# Reviewing a minibinder against the pEK499-p136 HEPN domain-containing protein

A tyrosine stands out on a loop of the bacterial pEK499-p136 HEPN domain-containing protein, where the first and third helices of a 64-residue minibinder met it. Nothing here was measured: structures and binding effects alike were computational predictions.

Target sequence: MYYEDLVKDFAKRTQRNLAVIRERRAAGDEVYDVTQLINSMLGLLVLPKEHYYDRIPQTPLDELRDAGWPAPVVTGEMPEPKDLRKLMALLRNSIAHCNMTFTERGGRITGVEVWNTKNGKKDGERNWTALLSLQDLESITDRFTEVILSLPSKD

Starting binder: GISEFEKAILRRALEVMKEYPEAKGYFQGSLDYLESYAPDKNSIDYQMAKENLEYALEIYEENR

Each round applied replacements to the binder's running best and compared the result with it.

## Round 1: Ile9Ala

Ile9, in the binder's first helix, rested against target Thr35. Shortening it to alanine brought a large predicted loss and left no reliable binding pose. A methyl group probably could not supply the same packing.

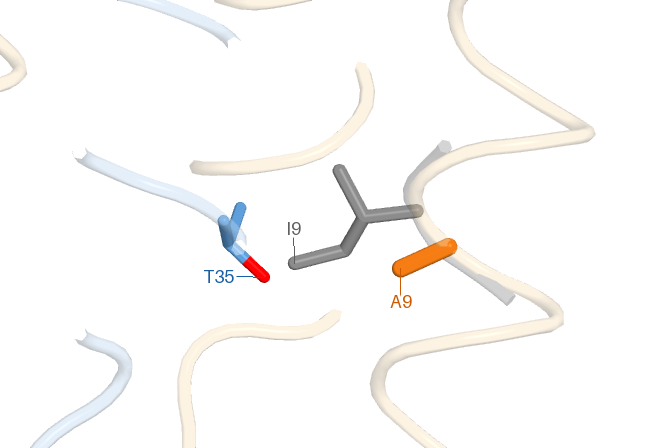
Ile9Ala beside target Thr35, with the old side chain gray, the new one orange and target residues blue. Here and below, any dashes link polar atoms that lie close in one sampled model; the text goes by what most predictions agree on, which may be fewer bonds.

## Round 2: Tyr55Phe

Tyr55, in the binder's third helix, hydrogen-bonded to target Asp9 and lay against Asp9, Phe10 and Arg13. With phenylalanine, predicted affinity held steady, and tyrosine stayed. The new ring kept that packing and reached target Leu6, suggesting the hydroxyl was dispensable.

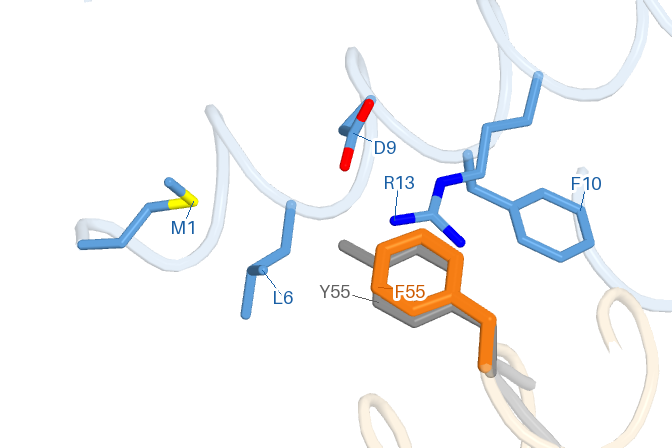
Tyr55Phe with target Leu6, Asp9, Phe10 and Arg13.

## Round 3: Leu14Ile, Ala23Phe and Met48His

These replacements spanned the binder's helices. Leu14 touched target Met100 and Phe102, Ala23 touched Val46, and Met48 touched Asn17, Val20 and Ile21. Predicted affinity fell sharply. No dependable pose emerged, and the effects of branching, bulk and polarity could not be separated.

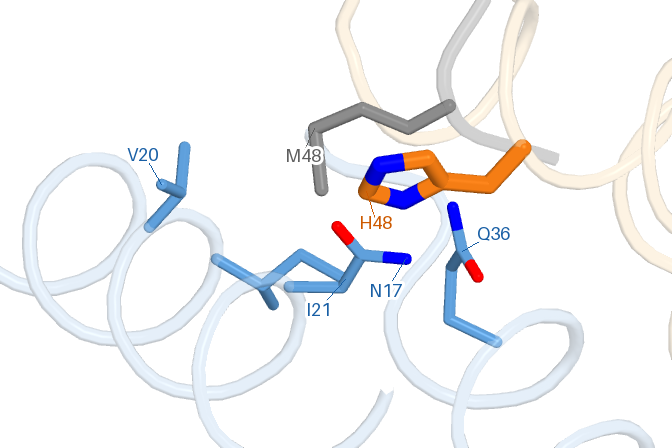
Met48His, laid onto the earlier pose, near target Asn17, Val20 and Ile21.

## Round 4: Leu34Val

Leu34, in the binder's second helix, only grazed target Tyr32. Valine caused a large predicted loss, with the binder's placement uncertain. Target contacts did not explain this; the smaller, branched residue may have weakened the binder's own fold.

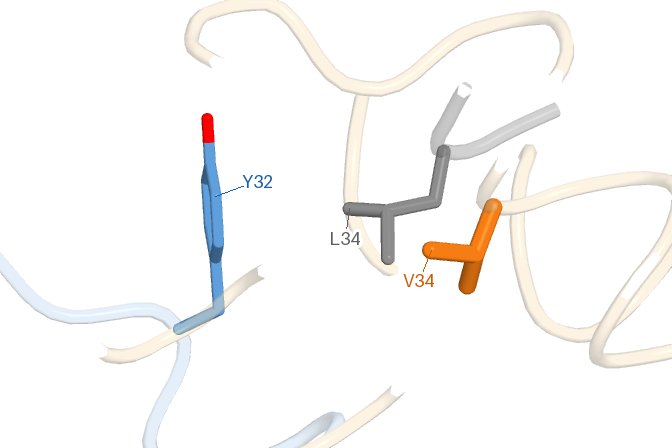
Leu34Val near target Tyr32.

## Round 5: Ala49Ile

Ala49, in the binder's third helix, scarcely reached target Tyr32 and Gln36. Isoleucine produced a large predicted gain and entered the running best. It packed against target Tyr32, Thr35 and Gln36, probably filling space that alanine had left empty.

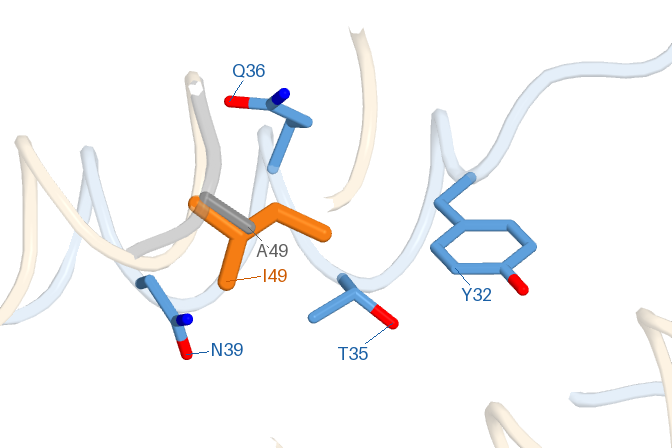
Ala49Ile with target Tyr32, Thr35 and Gln36.

## Round 6: Arg11Lys

Arg11, in the binder's first helix, formed a salt bridge with target Glu104. Predicted affinity rose with lysine, which was carried forward. The bridge persisted, and binder Leu10 gained contact with target Thr35, while binder Ile49 lost Gln36. These small shifts offered no clear explanation.

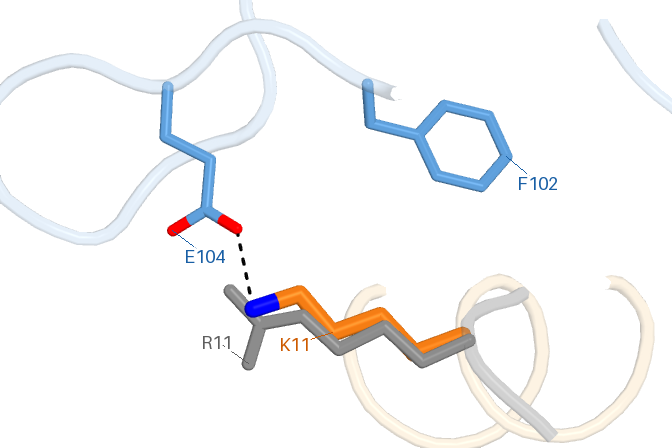
Arg11Lys beside target Phe102 and Glu104.

## Round 7: Asp45Ser, Met48Leu and Tyr55Phe

In the binder's third helix, Asp45 formed a salt bridge with target Arg24, touched Val31 and Tyr32, and hydrogen-bonded to Tyr32's backbone. Met48 lay on target Asn17, Val20 and Ile21, and Tyr55 on Asp9, Phe10 and Arg13. The combination gave a predicted gain, and all three joined the running best.

Ser45 gave up the salt bridge but kept the loop contacts, Leu48 retained methionine's partners, and Phe55 again traded its hydrogen bond for target Leu6. Binder Ser30 also gained a hydrogen bond to target Asn39. Tyr55Phe had been neutral earlier, hinting that the other replacements mattered, but neither was isolated.

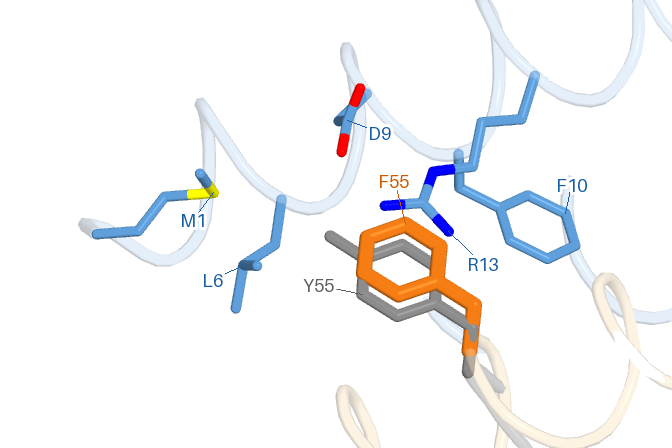
Tyr55Phe among target Leu6, Asp9, Phe10 and Arg13.

## Round 8: Lys7Asp

Lys7, in the binder's first helix, paired with target Glu104, hydrogen-bonded to Gly107's backbone and touched Ile109. Reversing its charge left predicted affinity about level, so lysine remained. Asp7 made only glancing contacts; binder Lys11 may have sufficed as a partner for target Glu104.

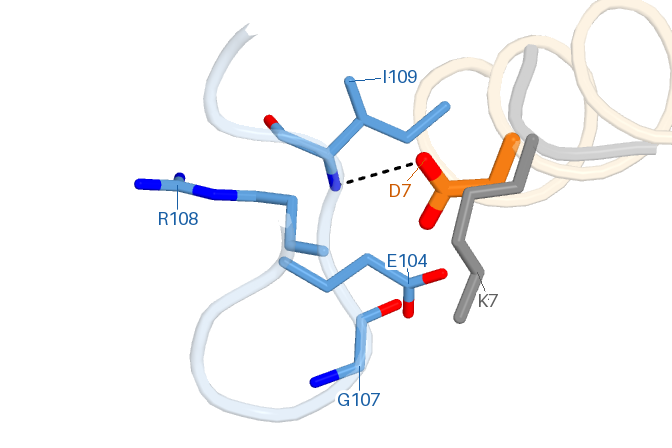
Lys7Asp with target Glu104, Gly107, Arg108 and Ile109.

## Round 9: Leu10Lys

Leu10, in the binder's first helix, nestled against target Thr35, Ile38, Phe102 and Ile109. A large predicted loss followed its replacement with lysine, and no trustworthy pose remained. Burying a charge in this mostly hydrophobic patch was the likely cost.

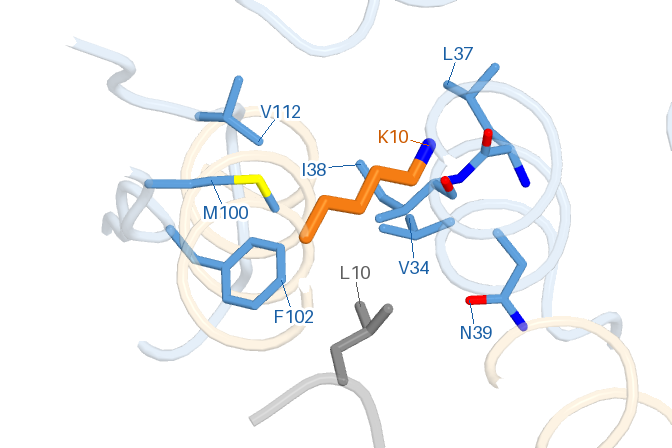
Leu10Lys, laid onto the earlier pose, near target Val34, Ile38 and Phe102.

## Round 10: Ile2Asp, Tyr26Arg and Leu48Asn

Binder Ile2 touched target Glu30 and Tyr32. Tyr26, in the second helix, hydrogen-bonded to target Asn39 and lay on Leu42, while Leu48 covered Asn17, Val20 and Ile21. Predicted affinity dropped steeply, and the pose became uncertain. Each replacement made a packing residue more polar, so any could have contributed.

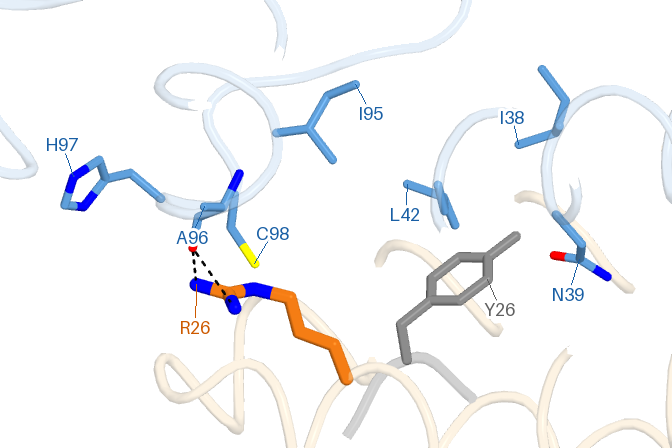
Tyr26Arg with target Ile38, Asn39, Leu42 and Ile95.

## Round 11: Lys7Asn

Binder Lys7 still engaged target Glu104, Gly107 and Ile109. Asparagine made no appreciable difference to predicted affinity and was not adopted. It hydrogen-bonded to the backbone of target Gly107 and Ile109. Like aspartate, it suggested that this position's salt bridge was optional.

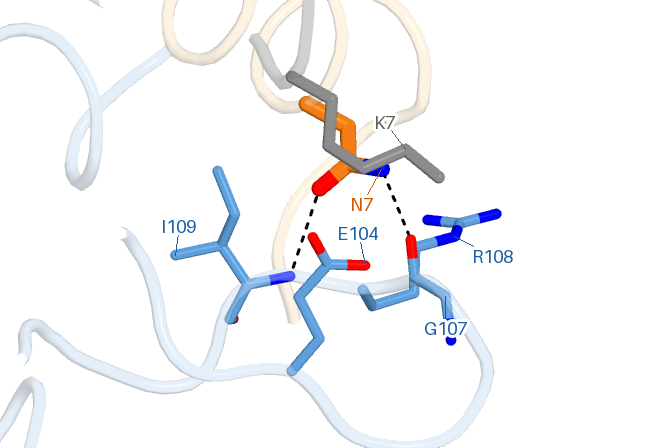
Lys7Asn with target Glu104, Gly107 and Ile109.

## Round 12: Ile2Phe

Ile2, at the start of the binder's first helix, leaned on target Glu30 and Tyr32. Phenylalanine yielded neither a predicted gain nor a loss, and isoleucine stayed. The ring met the same partners, so its extra bulk apparently added little.

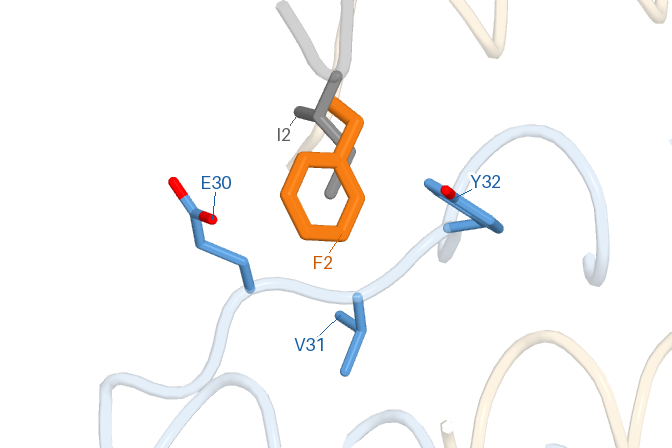
Ile2Phe beside target Glu30, Val31 and Tyr32.

## Round 13: Glu6Asp

Glu6, in the binder's first helix, touched target Tyr32 and Val34 and hydrogen-bonded to the Val34 and Thr35 backbone and Thr35's side chain, despite nearby Asp33. With aspartate, predicted affinity was essentially unchanged, and glutamate was retained. Asp6 lost the Val34 hydrogen bond but held those to Thr35, which seemed sufficient.

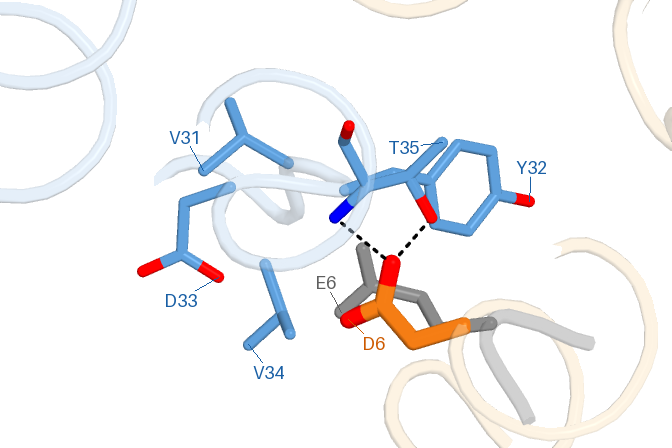
Glu6Asp with target Tyr32, Asp33, Val34 and Thr35.

## Round 14: Phe5Trp, Leu10Ile and Ser45Phe

Binder Phe5 and Ser45 both touched target Tyr32, with Ser45 also meeting Val31 and bonding to Tyr32's backbone. Binder Leu10 occupied the patch around target Ile38 and Phe102. The result was a large predicted loss.

Trp5 found no stable contact, Ile10 lost target Thr35 and Ile109, and Phe45 lacked the backbone hydrogen bond. Binder Lys11 also lost its salt bridge. The first helix may have been unseated, though no single replacement could be blamed.

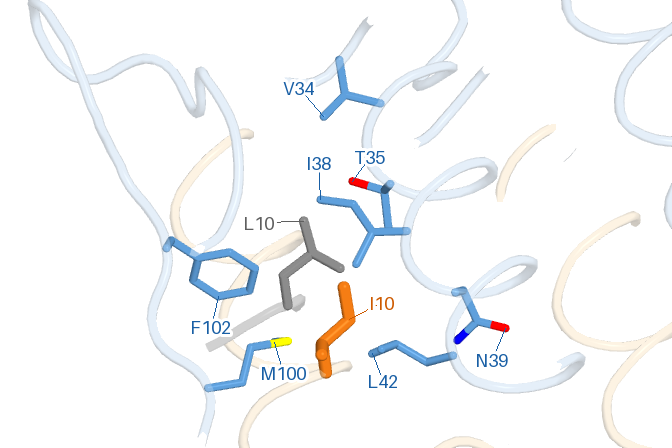
Leu10Ile among target Thr35, Ile38 and Phe102.

## Round 15: Ala56Leu

Ala56, in the binder's third helix, lightly brushed target Phe10 and Leu47. Predicted affinity fell with leucine. It packed on target Phe10 and Gly43, but binder Tyr26 lost its hydrogen bond to Asn39 and binder Leu10 lost Thr35. The added bulk probably nudged its neighbors out of place.

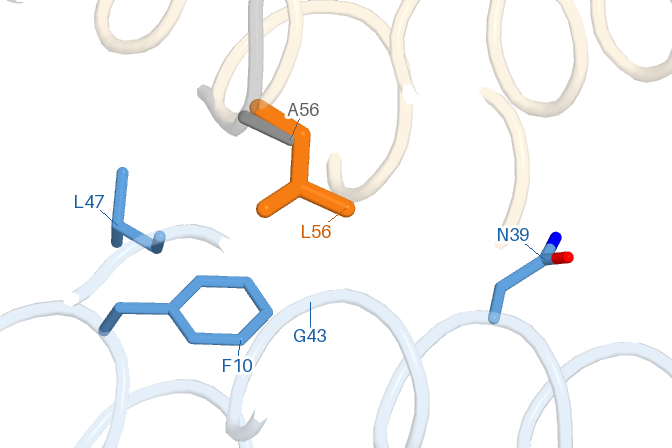
Ala56Leu with target Phe10, Gly43 and Leu47.

## Round 16: Glu6Val, Asn52Phe and Phe55Ile

Binder Glu6 hydrogen-bonded to target Val34 and Thr35. In the third helix, Asn52 touched target Phe10, and Phe55 covered Leu6, Asp9, Phe10 and Arg13. Together the replacements incurred a large predicted loss, without a credible pose. Valine could not make glutamate's side-chain hydrogen bonds, but its share of the loss was unknown.

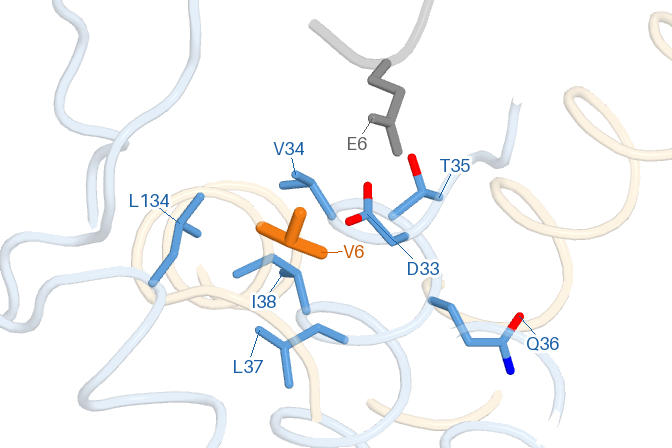
Glu6Val, laid onto the earlier pose, near target Asp33, Val34 and Thr35.

## Round 17: Asn52Phe

Binder Asn52, resting on target Phe10, was now replaced alone. Predicted affinity fell a long way. Phe52 touched target Phe10, Asn39 and Ser40, while binder Ser30 lost its hydrogen bond to Asn39 and binder Phe27 lost Val46. The ring probably crowded a partly polar space, which may also help explain the previous round.

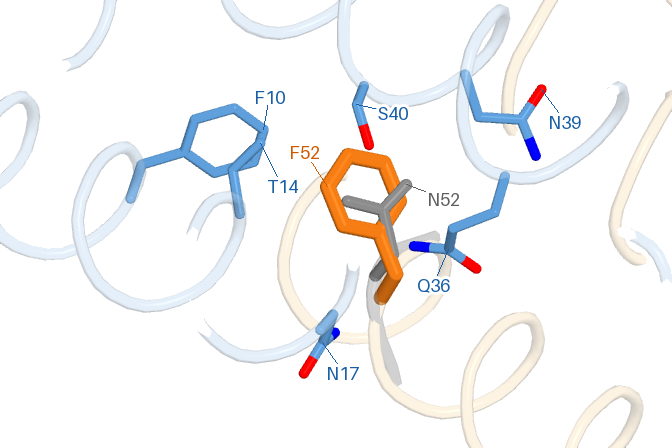
Asn52Phe with target Phe10, Asn39 and Ser40.

## Round 18: Glu6Met, Leu14Ala and Tyr60Glu

Binder Glu6 bonded to target Val34 and Thr35, Leu14 lay on Phe102, and Tyr60, in the third helix, hardly reached Leu47. This set led to a large predicted loss.

Met6 moved onto target Thr35, Ile38, Phe102 and Ile109, previously Leu10's patch. Ala14 met target Cys98, and Glu60 remained peripheral. The first helix appeared to have slid, perhaps because it lost its polar anchor, although the replacements were not separated.

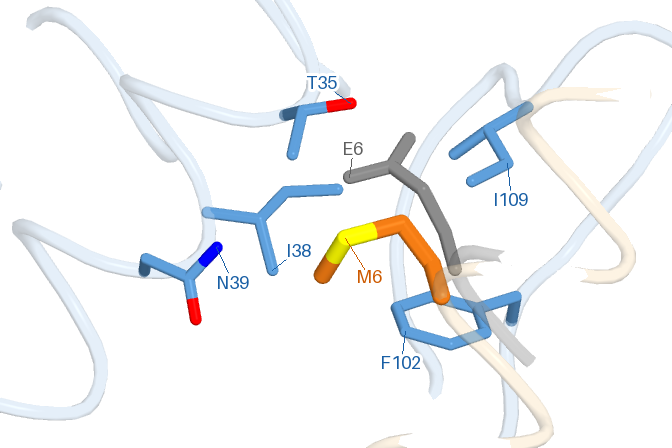
Glu6Met, with the old binder laid onto the new pose, near target Thr35, Ile38, Phe102 and Ile109.

## The resulting design

The overall best came from round 7 and carried Arg11Lys, Asp45Ser, Met48Leu, Ala49Ile and Tyr55Phe. It showed a large predicted gain over the start, with a confidently modelled interface.

Final binder: GISEFEKAILKRALEVMKEYPEAKGYFQGSLDYLESYAPDKNSISYQLIKENLEFALEIYEENR

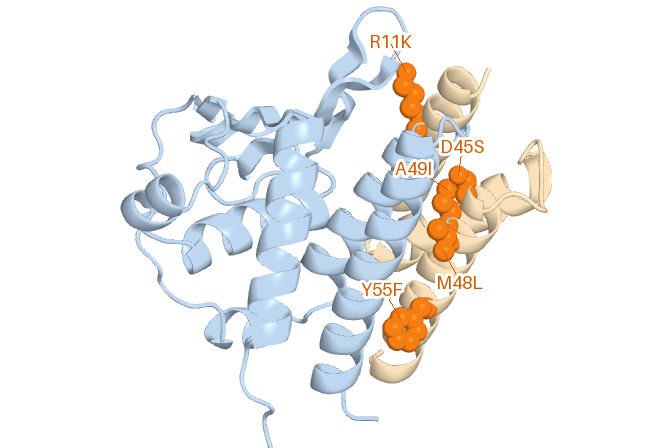
The final complex, with the target pale blue, the binder pale orange and side chains differing from the start as orange spheres.

## What this target wants

The predictions favored hydrophobic packing around target Tyr32 and Thr35, notably from binder Ile49 and Ile9, and leucine at binder position 10 against target Ile38, Phe102 and Ile109. Glutamate or aspartate at binder position 6 suited the hydrogen bonds to target Thr35, and lysine was preferred at 11, facing Glu104.

Along the third helix, the favored design placed Ser45 at the target's loop backbone, Leu48 on Val20 and Ile21, and an aromatic residue at 55 over Phe10. Binder positions 2 and 7 tolerated the single replacements tried.

The predictions argued against a charge at binder position 10, trimming Ile9 or Leu34, and bulky residues at 52 or 56. Added size was favored at position 49, whereas at 52 and 56 new contacts came at the expense of existing ones.